The target was a Cupin 2 conserved barrel domain-containing protein from Streptomycetaceae.

Target sequence: MPKVSKQSATNVQEFGPVTDRREEMNGYTVEFVSFGADADLDGPLQSLPDGKCQCPHWGYVIAGRMRFVFADHEEVYEAGDAFYQPPGHRPYVDGGTELLQFSPTDALARTEQAIIDWMGRQQDGTP

Starting antibody Fv, numbered sequentially along each chain: VH: QVQLQESGPGLVKPSQTLSLTCSFSGFSSSDPSASAGWIRQPSGKGLEWLAYILFDDDKLYNPSLKSRLTISKDTSKNQVSLKITSVTAADTAVYFCARRTYNFSEYWGQGTLVTVSS VL: DIQMTQSTSSLSASVGDRVTITCRASQRIGYNLAWYQQKPGKAVKLLIYYASVLASGVPSRFSGSGSGTDYTLTISSLQQEDFATYFCQQSYNKQRTFGQGTKLEIK

Predicted complex (target, then binder):
Amino acid sequence: MPKVSKQSATNVQEFGPVTDRREEMNGYTVEFVSFGADADLDGPLQSLPDGKCQCPHWGYVIAGRMRFVFADHEEVYEAGDAFYQPPGHRPYVDGGTELLQFSPTDALARTEQAIIDWMGRQQDGTP
Amino acid sequence: QVQLQESGPGLVKPSQTLSLTCSFSGFSSSDPSASAGWIRQPSGKGLEWLAYILFDDDKLYNPSLKSRLTISKDTSKNQVSLKITSVTAADTAVYFCARRTYNFSEYWGQGTLVTVSS
Amino acid sequence: DIQMTQSTSSLSASVGDRVTITCRASQRIGYNLAWYQQKPGKAVKLLIYYASVLASGVPSRFSGSGSGTDYTLTISSLQQEDFATYFCQQSYNKQRTFGQGTKLEIK
Repeated sequence: MPKVSKQSATNVQEFGPVTDRREEMNGYTVEFVSFGADADLDGPLQSLPDGKCQCPHWGYVIAGRMRFVFADHEEVYEAGDAFYQPPGHRPYVDGGTELLQFSPTDALARTEQAIIDWMGRQQDGTP
Repeated sequence: QVQLQESGPGLVKPSQTLSLTCSFSGFSSSDPSASAGWIRQPSGKGLEWLAYILFDDDKLYNPSLKSRLTISKDTSKNQVSLKITSVTAADTAVYFCARRTYNFSEYWGQGTLVTVSS
Repeated sequence: DIQMTQSTSSLSASVGDRVTITCRASQRIGYNLAWYQQKPGKAVKLLIYYASVLASGVPSRFSGSGSGTDYTLTISSLQQEDFATYFCQQSYNKQRTFGQGTKLEIK
């Protein structure tokens, strides 16, 4: 319980070309995220404040490259970077990226619920 | 159109290895969103998840059966295969291949019956 | 280990009835739940995923609800073609456990 790895994680989620292997640890969700293709959350995030994810993330880029858009600037993160992403960001992640990320479980769940709600609107044809 | 077709031996003797193959079409085997796997259903009983193989070749196995299961894929043939070692009568079931999207089995084959009998 | 319990194994109802099928997880699984429909001689069909999201091509009379440990599948106005067995499945952990199934019989 004091550690998790990509192989030992008990929760495996898929979001299209994105595989998220995660474990809840002491109020945080620890995620190993693999991107099989370029990915963003522009659609799902449009229902959130300013169209941005409000879940803060701490993490490390294992491989690849990603760009995050904030209210007044952008940041590029590459392999070897440790990071903190405050609330209010939009991700643009290159295919081939692998990252480790820590997020407060409750805040992550709110972002995930917004994604699920958006998916429900797309499936039933509701604009 | 997504299609999945199971192929198996029909009859297998106890203690032998059961080999199953799923052939699929209507999606690319190189699609990073594609994962596929196996579910079984003993006669008159519920469904039992067996294994899935993810786009990055990571494999998820039912923990209660893990020691007897091997899943593999052949992307050039659009096939996913399952082996179950040391079979007994308890392994008699209809075996389904399924394609997974968003952690759930969206498309299923029709199933193939495998009977373990001496 | 996560157990998925469908306490009702068989349920009878008439065309036009509102039908509710329940599923309980032995621990919290959040949105990690799906519902499937199985008819004899037919491929299994995904109805609901992420507890509440209707799968493509599924009639709107089907809906799913619940979070935490208690989940329901509802058919708002039962049709003749809804005669089937319904399974829930958790996708929270690697067991991916199915419920035992609920057979819906239409009179």

All structures and effects on binding described here were computed predictions, and none was measured in a laboratory.

## Design 1: heavy 32, light 94

With heavy P32->K / light K94->Q, the modelled interface deteriorated, and the starting Fv remained the baseline. Heavy P32 had rested against target P17 and G36. Light K94 had hydrogen-bonded to the backbone of target Q7, A9 and T10 and touched V12. The variant could not be placed reliably, so disruption of these contacts was only a possible cause.

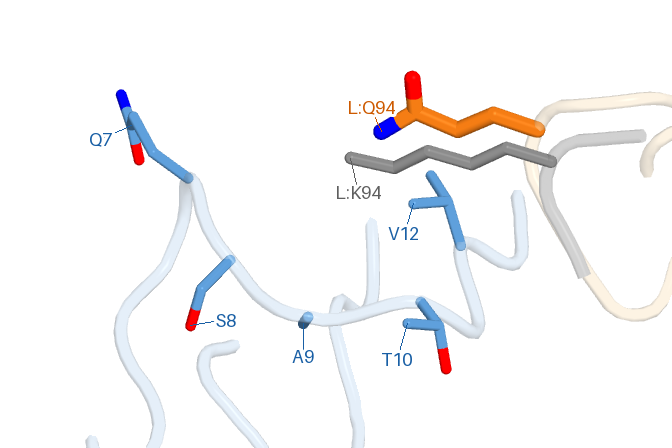
Light K94->Q near target Q7, A9, T10 and V12, with the old side chain gray, the new one orange and target residues blue. Only one of the repeated predictions is pictured each time, with dashes for its possible hydrogen bonds; only those that persist from model to model count as bonds in the text.

## Design 2: light 31 and 52

Light Y31->K / light S52->L made the modelled interface deteriorate sharply. Light Y31 had hydrogen-bonded to target E112 and lain against E112 and I116, whereas light S52 only grazed I116. No dependable pose emerged, but the tyrosine had more contacts to lose.

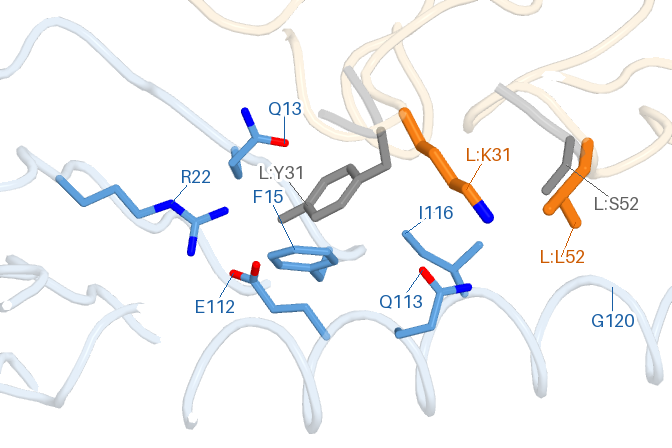
Light Y31->K / light S52->L beside target E112 and I116.

## Design 3: heavy 58, light 31

Heavy D58->E / light Y31->K also brought a large deterioration in the modelled interface. The pose was too uncertain to show whether glutamate preserved the salt bridge from heavy D58 to target R21. The mutation shared with design 2 suggested that a flexible lysine replaced the light Y31 ring poorly, even near acidic target E112.

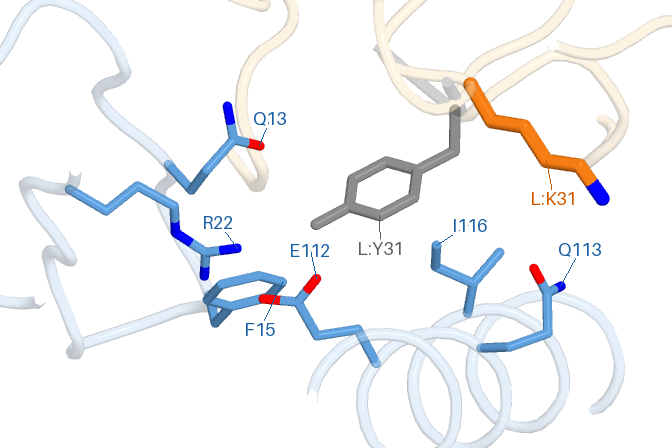
Light Y31->K among target Q13, R22, E112 and I116.

## Design 4: heavy 100 and 103

The modelled interface's response to heavy R100->Q / heavy N103->L was to deteriorate. Heavy R100 had formed a salt bridge with target E14, and heavy N103 had hydrogen-bonded to target Q13 and the backbone of V12 and E14. Glutamine lacks the charge and leucine the polar group, a plausible explanation, although the new contacts could not be established.

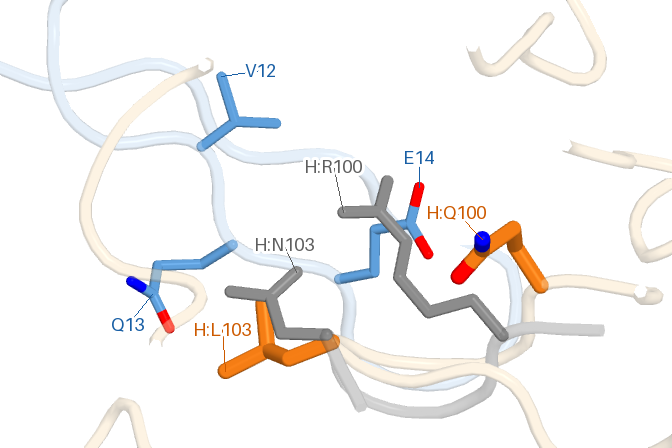
Heavy R100->Q / heavy N103->L beside target V12, Q13 and E14.

## Design 5: heavy 35 and 100

Heavy S35->R / heavy R100->K improved the modelled interface greatly and became the baseline. At heavy 35, a hydrogen bond to target E14 became a salt bridge, while heavy K100 kept the existing one. Flanking that carboxylate with positive charges probably drove the gain, though neither mutation was tested alone. Heavy L54 also met target V12, and heavy F55 gained a backbone hydrogen bond to target E14.

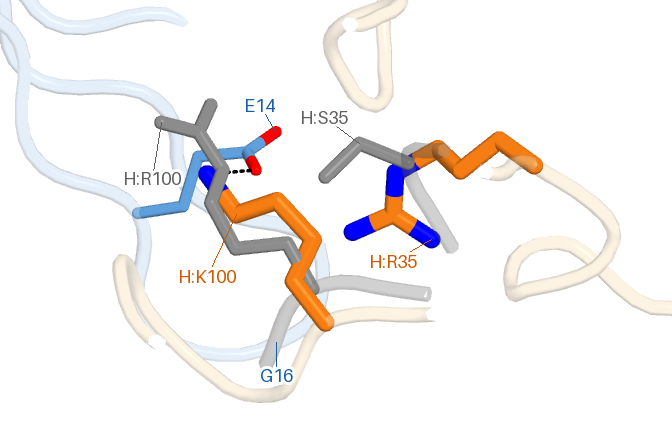
Heavy S35->R / heavy R100->K near target E14 and G16.

## Design 6: heavy 102, light 91

After heavy Y102->F / light S91->Q, the modelled interface improved, and both mutations were carried forward. The heavy 102 ring moved from target F15 and M119 to G16 and P17, and heavy F104 took over the vacated hydrophobic patch. Light 91 gave up a backbone hydrogen bond to target Q13 and only brushed N11. Heavy Y52 gained a hydrogen bond to target E14, while heavy N103 lost its bonds to target Q13 and E14. Broader aromatic packing may have outweighed the polar losses.

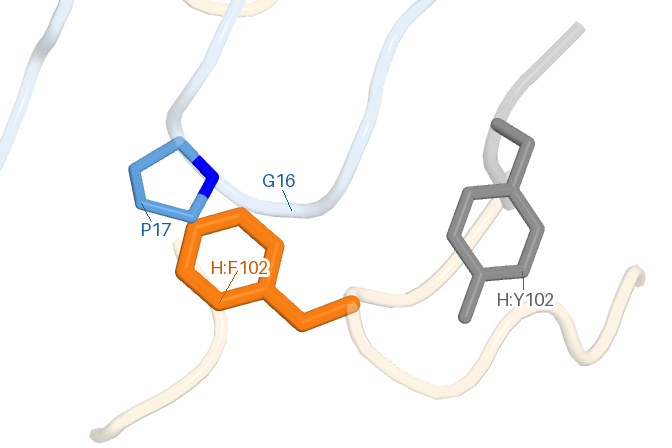
Heavy Y102->F by target G16 and P17, with the old binder laid onto the new pose.

## Design 7: heavy 55, light 50

Under heavy F55->I / light Y50->N, the modelled interface deteriorated severely. Heavy I55 kept the backbone bond to target E14 but leaned on E14 instead of P17. Light Y50 had covered target F15, I116 and M119, whereas asparagine reached only I116. Light Y31 also lost hold of target Q13. The smaller side chains probably left too much nonpolar surface uncovered.

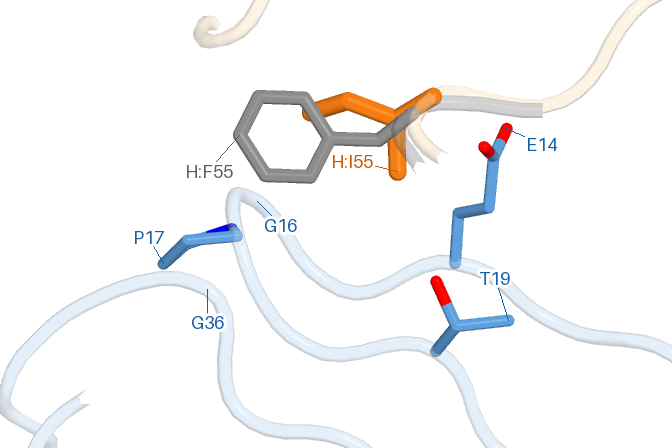
Heavy F55->I near target E14 and P17.

## Design 8: heavy 58, light 31

Heavy D58->L / light Y31->W caused the modelled interface to deteriorate. Heavy L58 touched target Q7 and R21 but could not retain the R21 salt bridge. Light W31 still lay against target E112 and I116, without the tyrosine's hydrogen bonds to Q13, R22 and E112. Packing alone apparently did not make up for the lost polar pairing.

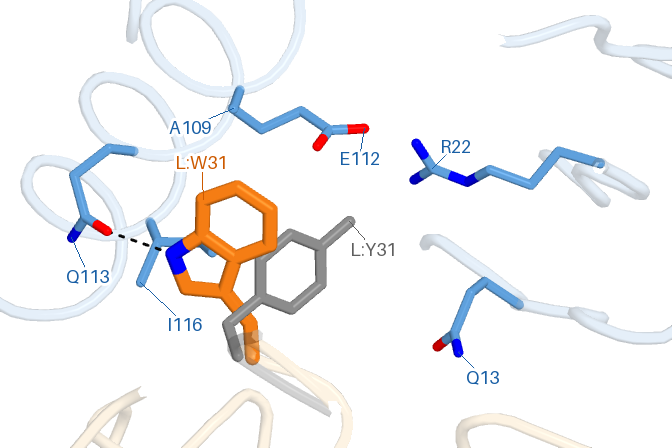
Light Y31->W among target Q13, R22, E112 and I116.

## Design 9: heavy 102, light 31

With heavy F102->Y / light Y31->H, the modelled interface again deteriorated. The restored heavy tyrosine stayed on target G16 and P17. Light H31 kept contact with target I116 but exchanged hydrogen bonds to Q13, R22 and E112 for one to Q113, making it the likelier cause.

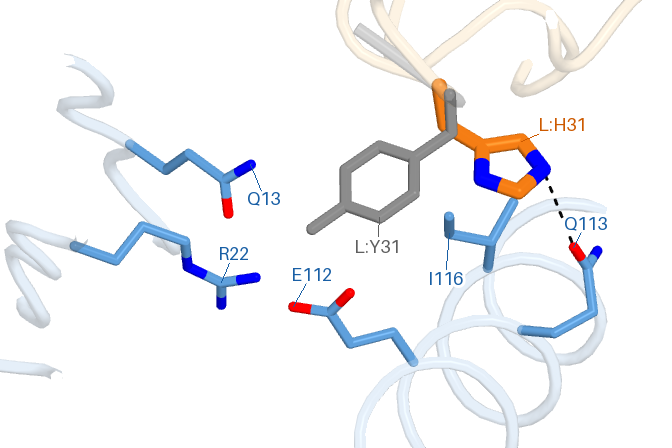
Light Y31->H beside target E112, Q113 and I116.

## Design 10: light 32 and 93

Light N32->G / light N93->H improved the modelled interface, replacing design 6 as the baseline. Glycine surrendered hydrogen bonds to target N11 and Q13. Histidine skimmed target T10, as asparagine had, and also N11. These contacts did not explain the gain, but glycine may have made room for light Y92, which now lay against target Q13 and paired backbones with V12. Meanwhile, heavy L60 left target V12, light Y31 lost its bond to target E112, and heavy D56 approached the similarly charged target E98.

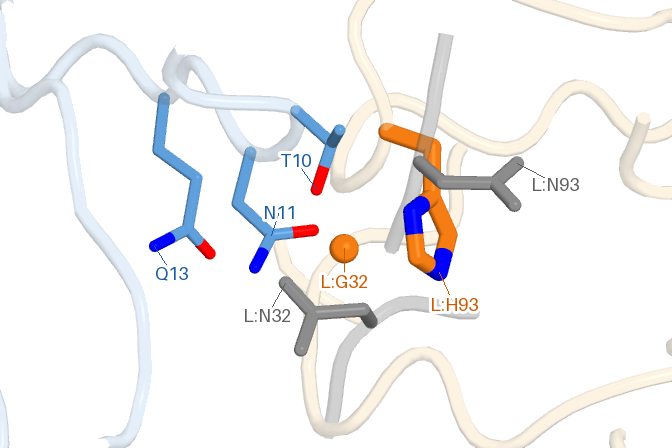
Light N32->G / light N93->H near target T10, N11 and Q13.

## Design 11: light 52 and 95

Adding light S52->I / light Q95->Y improved the modelled interface, and both entered the baseline. Isoleucine settled against I116 on the target helix, which serine had scarcely reached. Neither residue at light 95 made a lasting target contact, so the hydrophobic pairing was the more plausible contributor, though it was not isolated.

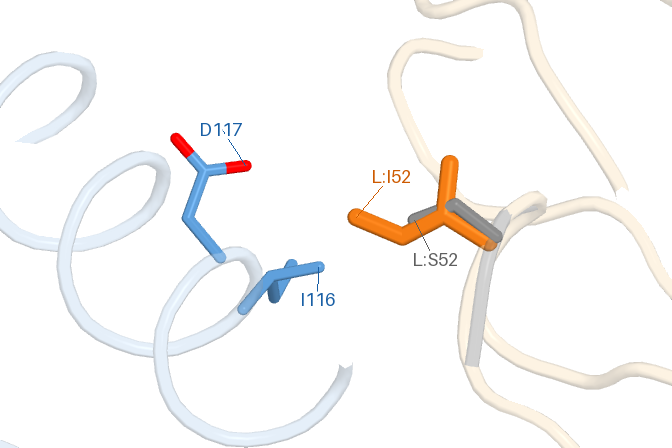
Light S52->I beside target I116 and D117.

## Design 12: heavy 35, light 96

Heavy R35->H / light R96->S led to a steep deterioration of the modelled interface. Histidine, shorter and mostly neutral, still touched target E14 but lost the salt bridge and a hydrogen bond to the G16 backbone. Light S96 lost the arginine's bond to the target V12 backbone. Heavy L54 and F55 also shed contacts, and new packing by heavy P32 and S33 apparently did not compensate.

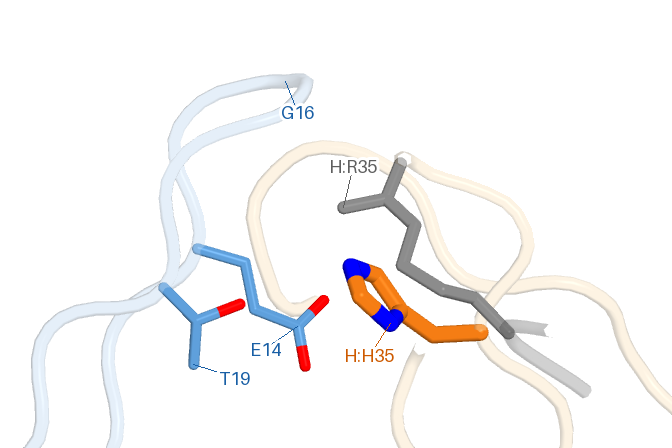
Heavy R35->H near target E14 and G16.

## Design 13: heavy 100, light 92

Following heavy K100->A / light Y92->T, the modelled interface deteriorated markedly. Alanine removed a salt bridge to target E14. Threonine preserved backbone pairing with target V12 and contact with N11, but no longer covered Q13. Heavy F55 also left target T19, S34 and F35. These losses seemingly outweighed new backbone hydrogen bonds involving target E14.

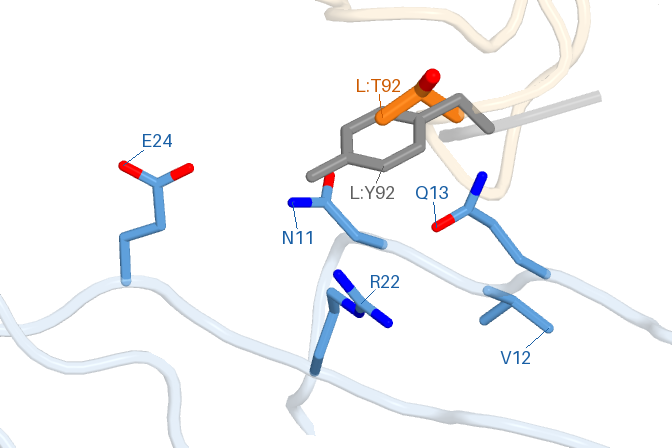
Light Y92->T beside target N11, V12 and Q13.

## Design 14: heavy 56 and 100

Heavy D56->S / heavy K100->N made the modelled interface deteriorate greatly. Serine reduced salt bridges with target K6 and R21 to a hydrogen bond with R21, and asparagine hardly reached target E14. Any relief from repulsion by target E98 appeared small beside the lost charge pairs.

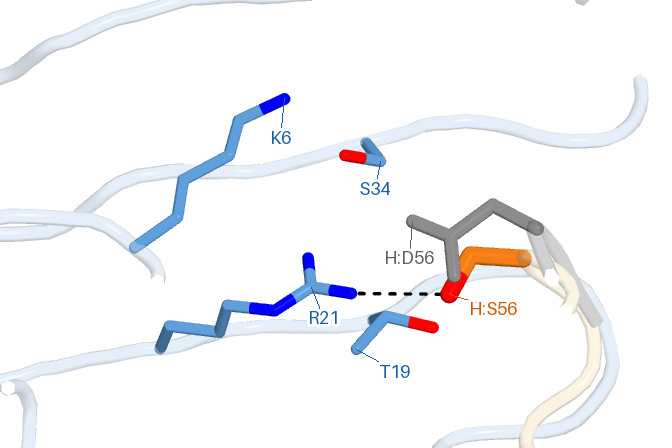
Heavy D56->S near target K6 and R21.

## What the predictions favored

Design 11 ranked best, with a confidently modelled interface that was greatly improved over the start. It carried heavy S35->R / R100->K / Y102->F and light N32->G / S52->I / S91->Q / N93->H / Q95->Y.

Final sequence: VH: QVQLQESGPGLVKPSQTLSLTCSFSGFSSSDPSARAGWIRQPSGKGLEWLAYILFDDDKLYNPSLKSRLTISKDTSKNQVSLKITSVTAADTAVYFCARKTFNFSEYWGQGTLVTVSS VL: DIQMTQSTSSLSASVGDRVTITCRASQRIGYGLAWYQQKPGKAVKLLIYYAIVLASGVPSRFSGSGSGTDYTLTISSLQQEDFATYFCQQQYHKYRTFGQGTKLEIK

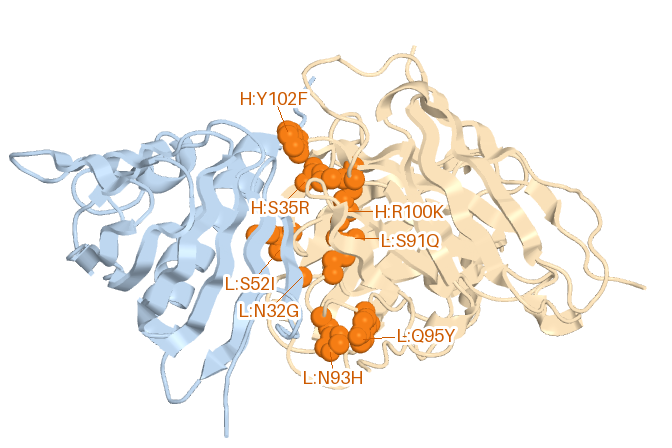
The final complex, with the target pale blue, the binder pale orange and side chains differing from the start as orange spheres.

The predictions favored long, positive side chains at heavy 35 and 100 around target E14, and acidic ones at heavy 56 and 58 facing target R21. They favored aromatic cover from heavy F55 and F102 around target G36, and from heavy F104 and light Y50 over target F15 and M119. Light Y31 and I52 supplied hydrophobic contact with target I116, while light Y92, K94 and R96 hydrogen-bonded to the target backbone between Q7 and V12.

The changes to avoid, in these models, were neutralizing the partners of target E14 or R21, shrinking the rings at heavy 55 or light 50 and 92, and replacing light Y31, K94 or R96. Because mutations always came in pairs, each single-position preference remained an inference.